Side-chain swaps in an antibody against a nucleotidyltransferase domain

A phenylalanine on one of the target's helices stood out in the modelled site, with residues from all three heavy-chain CDR loops gathered around it. The target was a polymerase beta nucleotidyltransferase domain-containing protein from Burkholderiales, and the binder was an antibody Fv. All structures and binding changes here came from computation, and none was checked by measurement.

Target sequence: MTKLGDALFSNAQQPILACLFGRPDQWFHVKELIRLTGLGSASVQRELNRLEQGGLIETRRIANLKQVRAFAGSPVFSELRLIVIKTFGVVEVLREALSPLTQEIKFAFVYGSVAQGYDHAGSDIDVMLVSETLSYGQVMTALESAEKKLDRTVQITQYTREEFLERKRKNHPFLTEVLRQPKLMVIGSEDDIDHIG

Starting design: VH: EVQLVQSGAEVKKPGSSVKVSCKASGGTFGHSAISWVRQAPGQGLEWMGGIALYSGQINYAQKFQGRVTITADESTSTAYMELSSLRSEDTAVYYCARVIGLSPNREVSWGQGTLVTVSS VL: NFMLTQPHSVSESPGKTVTISCTRSSGTIFRASVYWYQQRPGSAPTTVIYRGSNRPSGVPDRFSGSIDSSSNSASLTISGLKTEDEADYYCQSMGRNLALMVFGGGTKLTVL

Computed backbone of the complex, before any changes:
Amino acid sequence: MTKLGDALFSNAQQPILACLFGRPDQWFHVKELIRLTGLGSASVQRELNRLEQGGLIETRRIANLKQVRAFAGSPVFSELRLIVIKTFGVVEVLREALSPLTQEIKFAFVYGSVAQGYDHAGSDIDVMLVSETLSYGQVMTALESAEKKLDRTVQITQYTREEFLERKRKNHPFLTEVLRQPKLMVIGSEDDIDHIG
Amino acid sequence: EVQLVQSGAEVKKPGSSVKVSCKASGGTFGHSAISWVRQAPGQGLEWMGGIALYSGQINYAQKFQGRVTITADESTSTAYMELSSLRSEDTAVYYCARVIGLSPNREVSWGQGTLVTVSS
Amino acid sequence: NFMLTQPHSVSESPGKTVTISCTRSSGTIFRASVYWYQQRPGSAPTTVIYRGSNRPSGVPDRFSGSIDSSSNSASLTISGLKTEDEADYYCQSMGRNLALMVFGGGTKLTVL
């Protein structure tokens, strides 16, 4: 299967970029990145050197240990981060985890700080999911692999179609605010949200 | 800035019920998740259940399933916990705790606690 | 579905550093899900660390939180111990719903 990320980045680059640009305010030890990515030490260090030379990450040394993080001062920082989040960094991971359940999901999307582009290393990944038939437990179980891969908690807001429509009709404060914010679609499209009635 | 004010202490007989209130101020109430946590004398914190108002999800700890009911009234910004079929071992301080689901910080705010004494 | 295990008690002298551990029995411990509370006798719990390593306003910087993924544990570290730090300390993890809380058994900190 060819993923959108595979067209843009190598297999070695993708997991490194997912760590660094998925948690851009976090400093990582190089050993931590080797563990999180599952790549070999030489491969990780070669890619980190390339990213540093391109001005995409910054480094420091603490107690003889090299640490790295995404460089927010890079002219392409926001764009690269958004590409990573929309692909192998968040959205594609969630889509893959939910793929066995796709036929039972009306739509699902990321909202909150991740979708707005200002999340921190401690931020949850907030997902809204509408389904007539799926239990909360089925969705939580499906997302276990995504949480492990992302090394982040996924927070689920789940509605049935009727619960969603009722809250939309009544202008429930939470749903109103979520629908006003940027969304990253995981399953379905913005059109599916607009026409669920 | 977020404040939770709970109802006052109660003395109850075994077999009766108690309903504790938790009034929230600060932030939008409908964005809240509210948990109920109790602490028996000399014991640790024990989660009883909670309501995520933003989703309508209500979950109860297995130990309290069938005896605890958690509700909320958005018009008064108040959550409630009702515990039925009280026993002496239900003597505890009952706390509410609140997190605002759209807040990036997601700090937990605690109510002051409500002492419920169950004595025969 | 999981448990959080803390030591029952720890003690240390004023001015020293103490670390209180919190080990998750199954599933991955995530930084974003970890909270630490201080509770003095007769008082409600107060948050000293939220989301793994963040301090609420008013909590001294001598309180810090960390995660060790290899041991699947979180730690609360208190440096420069003061006698007023003597309290019970609880770790807590959020579930995938913010109203789902799992508490550790608590650790009594004695400052000698």
């Amino acid at each position: 299967m060819t993923k959108l990320g595979d067209a843009l980045f190598s297999n070695a680059q993708q997991p490194i970029l997912a760590c660094l640009f998925g948690r851009p305010d976090q400093w990582f030890h190089v050993k931590e990145l080797i563990r999180l990515t599952g790549l070999g030490s030489a491969s990780v260090q070669r890619e980190l050197n390339r990213l540093e030379q391109g001005g995409l990450i910054e480094t420091r040394r603490i107690a003889n240990l090299k640490q790295v993080r995404a460089f927010a001062g890079s002219p392409v920082f926001s764009e690269l981060r958004l590409i990573v989040i929309k692909t192998f960094g968040v959205v594609e991971v969630l889509r893959e985890a939910l793929s066995p359940l796709t036929q039972e999901i009306k739509f699902a999307f990321v909202y909150g700080s991740v979708a707005q582009g200002y999340d921190h290393a401690g931020s949850d990944i907030d997902v809204m999911l509408v389904s007539e038939t799926l239990s909360y437990g089925q969705v939580m179980t499906a997302l276990e692999s995504a949480e492990k891969k992302l090394d982040r908690t996924v927070q689920i807001t789940q509605y049935t179609r009727e619960e969603f429509l009722e809250r939309k009709r009544k202008n429930h404060p939470f749903l109103t605010e979520v629908l006003r914010q940027p969304k990253l679609m995981v399953i379905g499209s913005e059109d599916d949200i607009d026409h669920i009635g | 800035e977020v404040q939770l004010v709970q109802s006052g202490a109660e003395v109850k007989k075994p077999g009766s019920s108690v309903k504790v209130s938790c009034k929230a101020s600060g932030g939008t109430f409908g964005h809240s998740a509210i948990s109920w946590v109790r602490q028996a004398p000399g014991q640790g914190l024990e989660w009883m259940g909670g309501i995520a108002l933003y989703s309508g999800q209500i979950n109860y700890a297995q130990k309290f399933q069938g005896r605890v009911t958690i509700t909320a009234d958005e018009s008064t910004s108040t959550a409630y916990m009702e515990l039925s079929s009280l026993r002496s071992e239900d003597t505890a301080v009952y706390y509410c705790a609140r997190v605002i689901g759209l807040s990036p910080n997601r700090e937990v705010s605690w109510g002051q606690g409500t002492l419920v004494t169950v004595s025969s | 579905n999981f448990m959080l295990t803390q030591p029952h008690s720890v003690s240390e002298s004023p001015g020293k550093t103490v670390t209180i551990s919190c080990t998750r029995s199954s599933g991955t411990i995530f930084r974003a899900s970890v909270y630490w509370y201080q509770q003095r006798p007769g008082s409600a719990p107060t948050t000293v660390i939220y989301r793994g390593s963040n301090r609420p306003s008013g909590v001294p910087d001598r309180f810090s939180g960390s995660i060790d993924s290899s041991s699947n544990s979180a730690s609360l570290t208190i440096s420069g111990l003061k006698t007023e730090d003597e309290a019970d300390y609880y770790c807590q993890s959020m579930g995938r719903n913010l109203a789902l809380m799992v508490f550790g058994g608590g650790t009594k900190l004695t400052v000698l």

Numbering ran sequentially along each chain, without an antibody scheme. At the start, heavy-chain His31, Tyr54 and Leu102 surrounded that phenylalanine, target Phe174, while heavy-chain Arg106 formed salt bridges with target Asp124 and Asp126. Each design was made from, and compared with, the best so far, called the reference.

The first design swapped heavy-chain Gly101 to His in CDR-H3, where the glycine had no steady target contact. Predicted affinity was higher, and this became the reference. The histidine hydrogen-bonded to target Tyr111 and lay against both Tyr111 and Phe174. Its ring probably filled empty space beside these aromatics, outweighing the loss of heavy-chain Thr28's contact with target Pro173 and light-chain Leu98's backbone hydrogen bond to target Gln155.

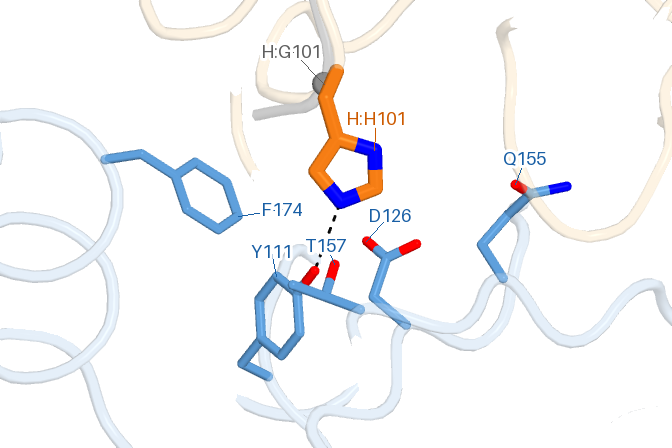
Heavy-chain Gly101 to His, with the old residue gray, the new one orange, and target residues including Tyr111 and Phe174 blue. These views use one predicted model apiece and draw its polar contacts as dashes; the text follows the consensus of the predictions, so the two can differ.

Next came heavy-chain Leu53 to Phe in CDR-H2. The leucine only grazed target His172. Predicted affinity was about the same, and the reference stood. The phenylalanine just brushed target Arg167 and His172, apparently too peripheral to matter, although heavy-chain His31 gained contacts with target Pro173 and the Phe174 backbone.

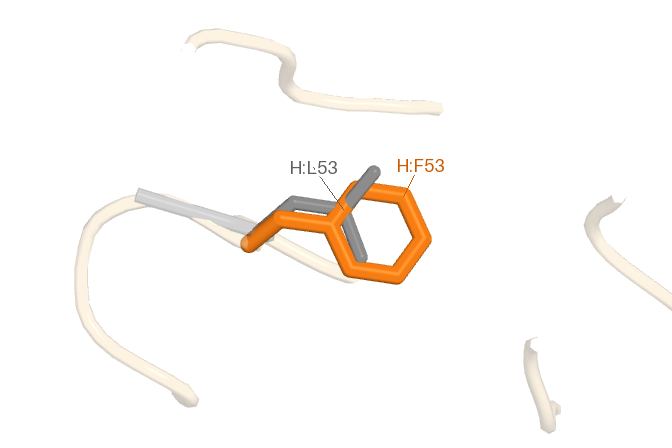
Heavy-chain Leu53 to Phe, with no target residue near enough to be drawn.

One design combined heavy-chain Ser55 to Arg, light-chain Arg31 to Gln and light-chain Ser33 to Lys. Ser55 had hydrogen-bonded through its backbone to target Arg167, while the two CDR-L1 residues lightly touched target Gln26 and Thr153, respectively. The set was predicted to weaken binding greatly and was dropped. The complex could not be modelled with confidence, so neither a contact nor a single swap could be blamed.

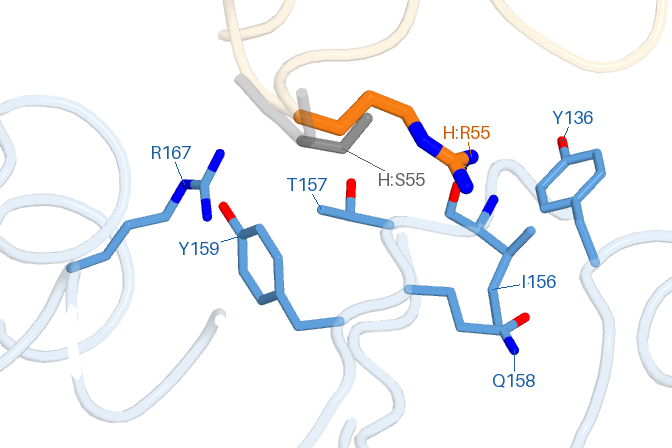
Heavy-chain Ser55 to Arg, with target residues including Thr157, Tyr159 and Arg167.

Heavy-chain Tyr54 to Asp replaced a CDR-H2 residue that rested on target Thr157 and Phe174 and made a backbone hydrogen bond to target Tyr159. Predicted affinity was far lower, and the tyrosine stayed. No reliable bound arrangement emerged. A short, charged carboxylate was presumably a poor substitute for a broad ring against a hydrophobic surface.

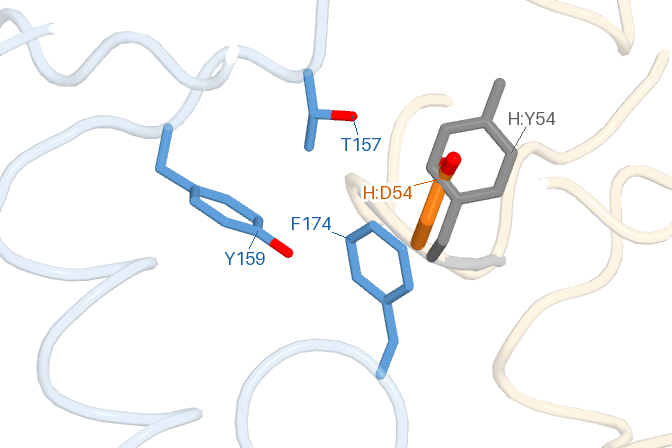
Heavy-chain Tyr54 to Asp, beside target Thr157, Tyr159 and Phe174.

In CDR-L1, light-chain Phe30 to Trp changed a ring that lay across target Glu147, Lys148, Asp151 and Arg152. The swap was predicted to weaken binding and was not kept. The tryptophan contacted target Asp151, Arg152 and Thr153 but left Glu147 and Lys148. The larger ring may have fitted this patch less well, and a new salt bridge from light-chain Arg96 to target Glu144 did not compensate.

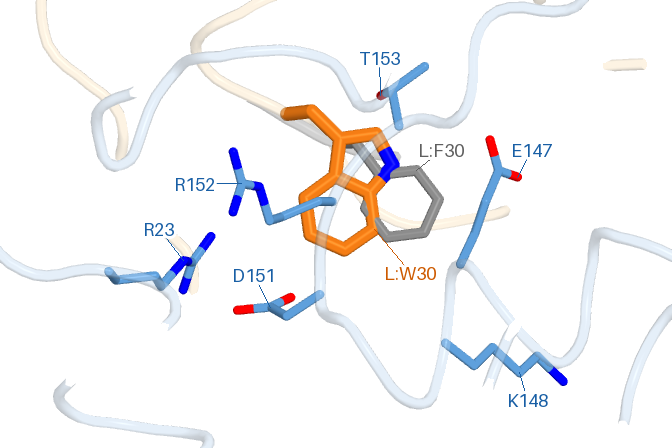
Light-chain Phe30 to Trp, with target residues including Glu147, Asp151, Arg152 and Thr153.

Heavy-chain Gly30 to Ser added a side chain in CDR-H1, where glycine had skimmed target His172 and Phe174. Predicted affinity was higher, and the serine joined heavy-chain His101 in the reference. It sat against target Pro173 and hydrogen-bonded to the Phe174 backbone. A side chain here likely closed a small gap at the start of the target helix.

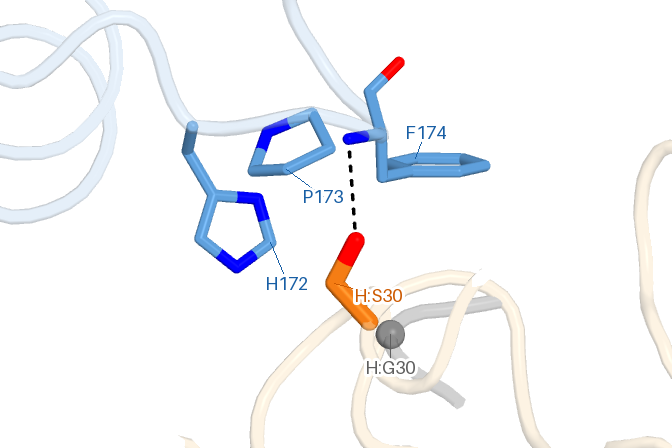
Heavy-chain Gly30 to Ser, next to target His172, Pro173 and Phe174.

Light-chain Phe30 to His followed. In this reference the phenylalanine leaned on target Asp151 and Arg152. Predicted affinity hardly moved, so Phe30 remained. The histidine made only glancing contact with target Asp151 and Thr153. Light-chain Arg96 traded packing against target Glu147 for contacts with Tyr136, and light-chain Gly95 lost its hydrogen bond to target Gln155. Close packing at this position seemed to be worth little.

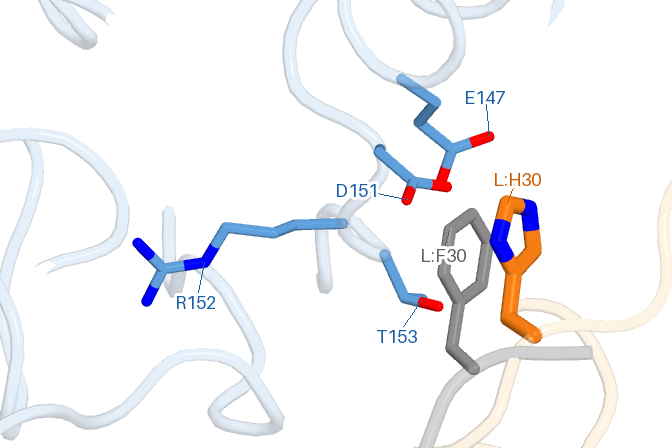
Light-chain Phe30 to His, near target Glu147, Asp151, Arg152 and Thr153.

Heavy-chain Ser30 to Glu replaced the serine that touched target Pro173 and bonded to the Phe174 backbone. Binding was predicted to be about equal, and the serine was retained. The glutamate lay against target His172 and Pro173 without that hydrogen bond. This suggested that contact with Pro173, which both side chains offered and glycine lacked, mattered more than the bond.

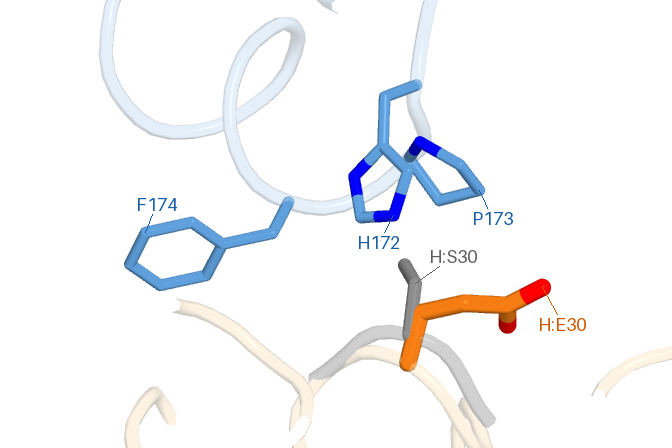
Heavy-chain Ser30 to Glu, alongside target His172, Pro173 and Phe174.

Light-chain Phe30 to Tyr put a hydroxyl on the ring beside target Asp151 and Arg152. With predicted affinity essentially unchanged, the reference held. The tyrosine touched target Glu147 and Asp151 and hydrogen-bonded to the Glu147 backbone. That bond may merely have replaced one to water.

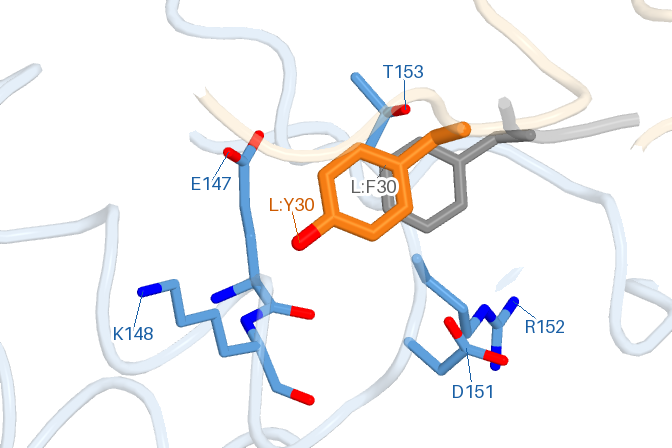
Light-chain Phe30 to Tyr, with target residues including Glu147, Asp151 and Arg152.

Light-chain Arg51 to Leu removed a CDR-L2 charge that, in this reference, only just reached target Ser123 and Asp124. No clear change in binding was predicted, and the swap was left behind. The leucine had no steady target contact. Elsewhere, heavy-chain His31 gained a hydrogen bond to target Glu177, and heavy-chain Leu102 lost contact with target Val178. The arginine appeared to contribute little here.

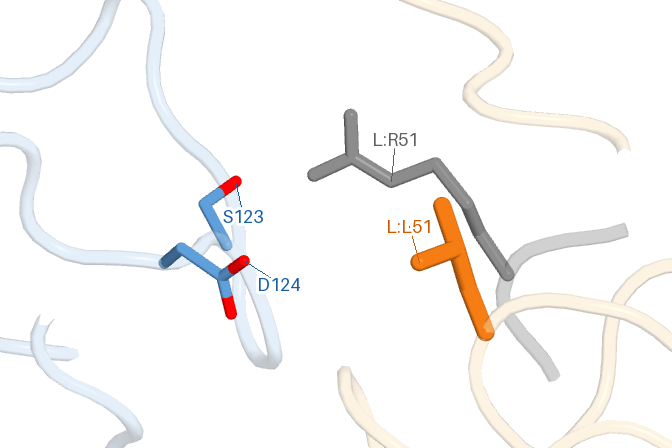
Light-chain Arg51 to Leu, near target Ser123 and Asp124.

Another design joined heavy-chain His31 to Leu, heavy-chain Tyr54 to Thr and light-chain Phe30 to Glu. The histidine had contacted target Phe174 and Glu177, the tyrosine target Tyr159 and Phe174, and the phenylalanine target Asp151 and Arg152. Predicted affinity was much lower, and all three swaps were discarded. Leu31 kept only Phe174, Thr54 kept both partners, and Glu30 brought a negative charge close to target Asp151. Heavy-chain Ser30 also lost its hydrogen bond, and heavy-chain His101 its packing against target Tyr111. Charge repulsion and thinner cover over Phe174 were both plausible causes, but could not be separated.

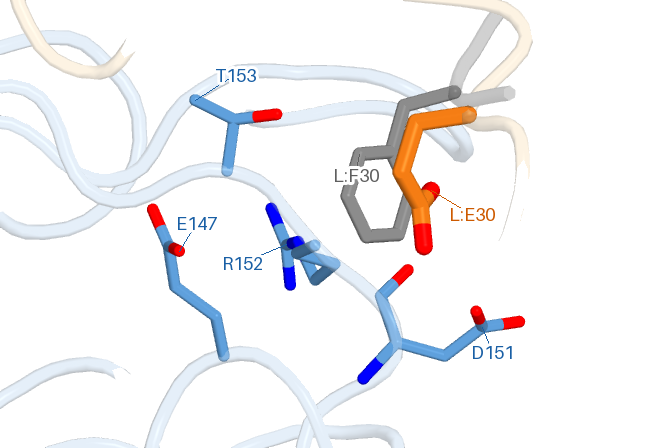
Light-chain Phe30 to Glu, among target Glu147, Asp151, Arg152 and Thr153.

Light-chain Arg51 to Lys preserved the charge at the fringe of target Ser123 and Asp124. Predicted affinity stayed level, and the arginine remained. The lysine grazed target His120, Gly122 and Ser123. Heavy-chain Ser55 gained a backbone hydrogen bond to target Arg167 and light-chain Phe30 reached target Lys148, while heavy-chain Ser30 lost its hydrogen bond. As with leucine, the result pointed to a tolerant position.

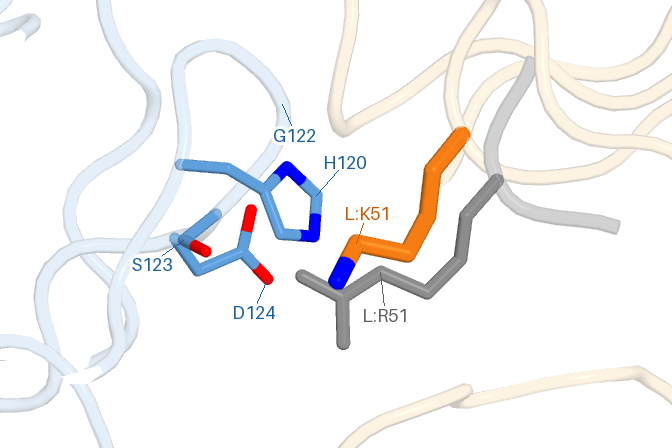
Light-chain Arg51 to Lys, beside target His120, Gly122, Ser123 and Asp124.

Heavy-chain Gln57 to Met, light-chain Phe30 to Leu and light-chain Leu100 to Glu were made together. The CDR-H2 glutamine had brushed target Tyr136, the phenylalanine had rested on target Asp151 and Arg152, and the CDR-L3 leucine had no steady target contact. The combination was predicted to strengthen binding, and all three swaps entered the reference. Met57 settled against target Tyr136, Leu30 met target Glu147, Asp151 and Thr153, and Glu100 found no steady partner. Light-chain Arg96 gained a backbone hydrogen bond to target Tyr136 but lost its bond to the Met140 backbone and its packing against Glu147, and light-chain Gly95 lost its bond to target Gln155. Methionine's flexible, nonpolar side chain suits an aromatic ring, which offered one possible explanation.

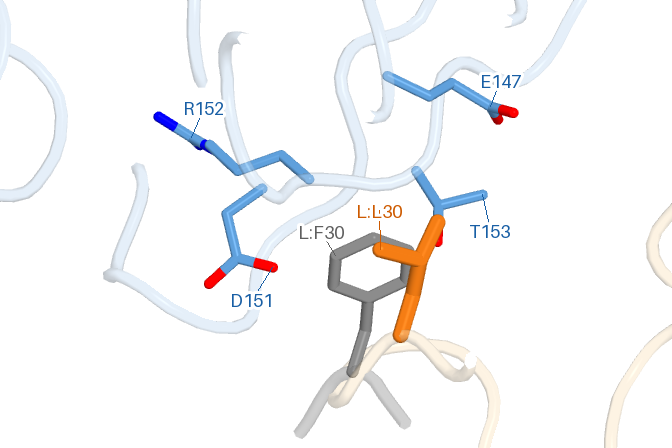
Light-chain Phe30 to Leu, with target Glu147, Asp151, Arg152 and Thr153.

Light-chain Leu30 to Phe then reversed one of those swaps, where the leucine contacted target Glu147, Asp151 and Thr153. Predicted affinity was about the same, and the leucine stayed. The phenylalanine kept Glu147 and Asp151. The preceding gain therefore probably came from heavy-chain Met57, light-chain Glu100 or both.

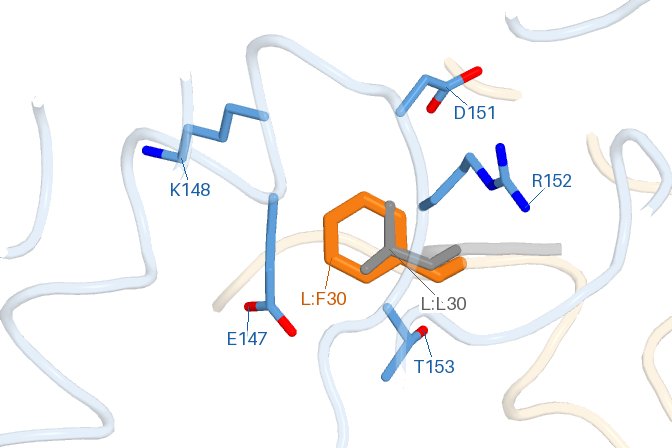
Light-chain Leu30 to Phe, with target residues including Glu147, Asp151 and Thr153.

Heavy-chain His31 to Phe altered the CDR-H1 ring lying on target Phe174 and Glu177. The swap was predicted to leave binding much as it was and was not adopted. The phenylalanine kept both contacts and added target Pro173. Heavy-chain His101 reached target Asp126, but heavy-chain Ser30 lost its hydrogen bond and light-chain Leu30 left target Thr153. Either ring seemed able to cover this surface.

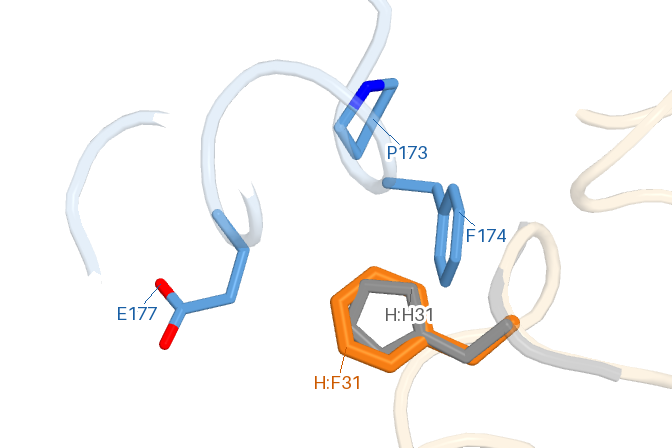
Heavy-chain His31 to Phe, next to target Pro173, Phe174 and Glu177.

Heavy-chain Ser55 to Arg was made alone, at the CDR-H2 position whose backbone bonded to target Arg167. Predicted affinity was far lower, and the serine was kept. Yet the arginine preserved that bond, lay along target Thr157, Gln158 and Tyr159, hydrogen-bonded to the Gln158 backbone and formed a salt bridge with target Glu163. The only loss was light-chain Leu30's contact with target Asp151, so the contacts did not explain the result. Crowding or the cost of partly burying a charge might have, here and in the earlier combination containing this swap.

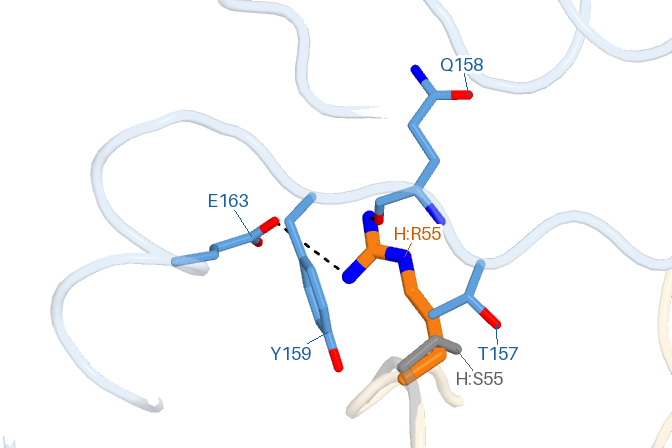
Heavy-chain Ser55 to Arg, alongside target Thr157, Gln158, Tyr159 and Glu163.

Light-chain Leu30 to His replaced the leucine against target Glu147, Asp151 and Thr153. Predicted affinity showed no real change, and the reference stood. The histidine rested on target Asp151 and Arg152, consistent with a patch that accepted several medium-sized, largely uncharged side chains.

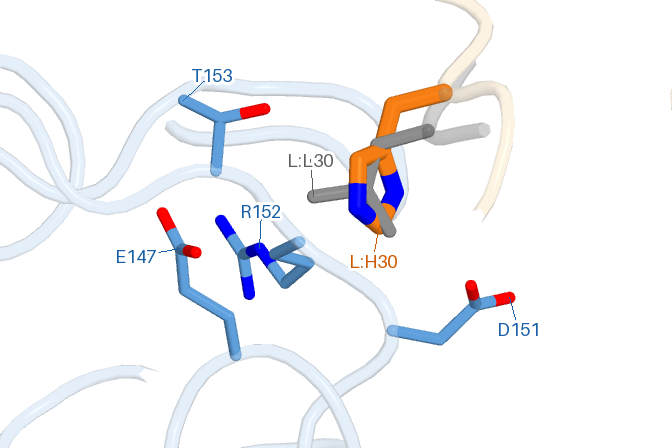
Light-chain Leu30 to His, near target Glu147, Asp151, Arg152 and Thr153.

The best design overall carried heavy-chain Gly30 to Ser, Gln57 to Met and Gly101 to His, with light-chain Phe30 to Leu and Leu100 to Glu. Its predicted affinity was far higher than the starting design's, and its interface was modelled with confidence.

Final design: VH: EVQLVQSGAEVKKPGSSVKVSCKASGGTFSHSAISWVRQAPGQGLEWMGGIALYSGMINYAQKFQGRVTITADESTSTAYMELSSLRSEDTAVYYCARVIHLSPNREVSWGQGTLVTVSS VL: NFMLTQPHSVSESPGKTVTISCTRSSGTILRASVYWYQQRPGSAPTTVIYRGSNRPSGVPDRFSGSIDSSSNSASLTISGLKTEDEADYYCQSMGRNLAEMVFGGGTKLTVL

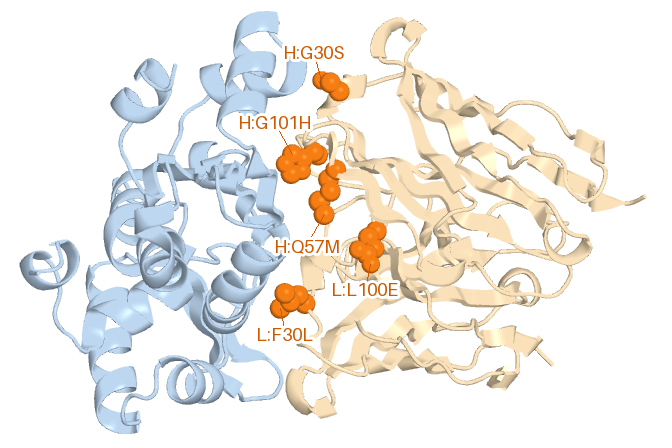
The whole final complex, with the target pale blue, the binder pale orange and the side chains that differ from the start as orange spheres.

The predictions favored close heavy-chain cover of target Tyr111, Pro173 and Phe174. That meant histidine at heavy-chain position 101 to pack and hydrogen-bond, tyrosine at 54, a ring such as histidine or phenylalanine at 31, and a side chain able to reach Pro173, serine or glutamate, at 30. Heavy-chain Met57 against target Tyr136 was favored together with light-chain Glu100, though their shares were unresolved. Heavy-chain Leu102 on the aromatic patch, heavy-chain Arg106 at target Asp124 and Asp126, and light-chain Arg96 on target Tyr136 and Met140 also formed the modelled interface, but were never varied.

The light-chain positions tested singly were more forgiving. Phenylalanine, tyrosine, histidine and leucine were predicted to serve about equally at 30, as were arginine, lysine and leucine at 51, even though Arg51 paired with target Asp124 in the final model. The predictions argued against aspartate at heavy-chain 54, arginine at heavy-chain 55 despite its added contacts, and tryptophan at light-chain 30, and less certainly against a negative charge beside target Asp151.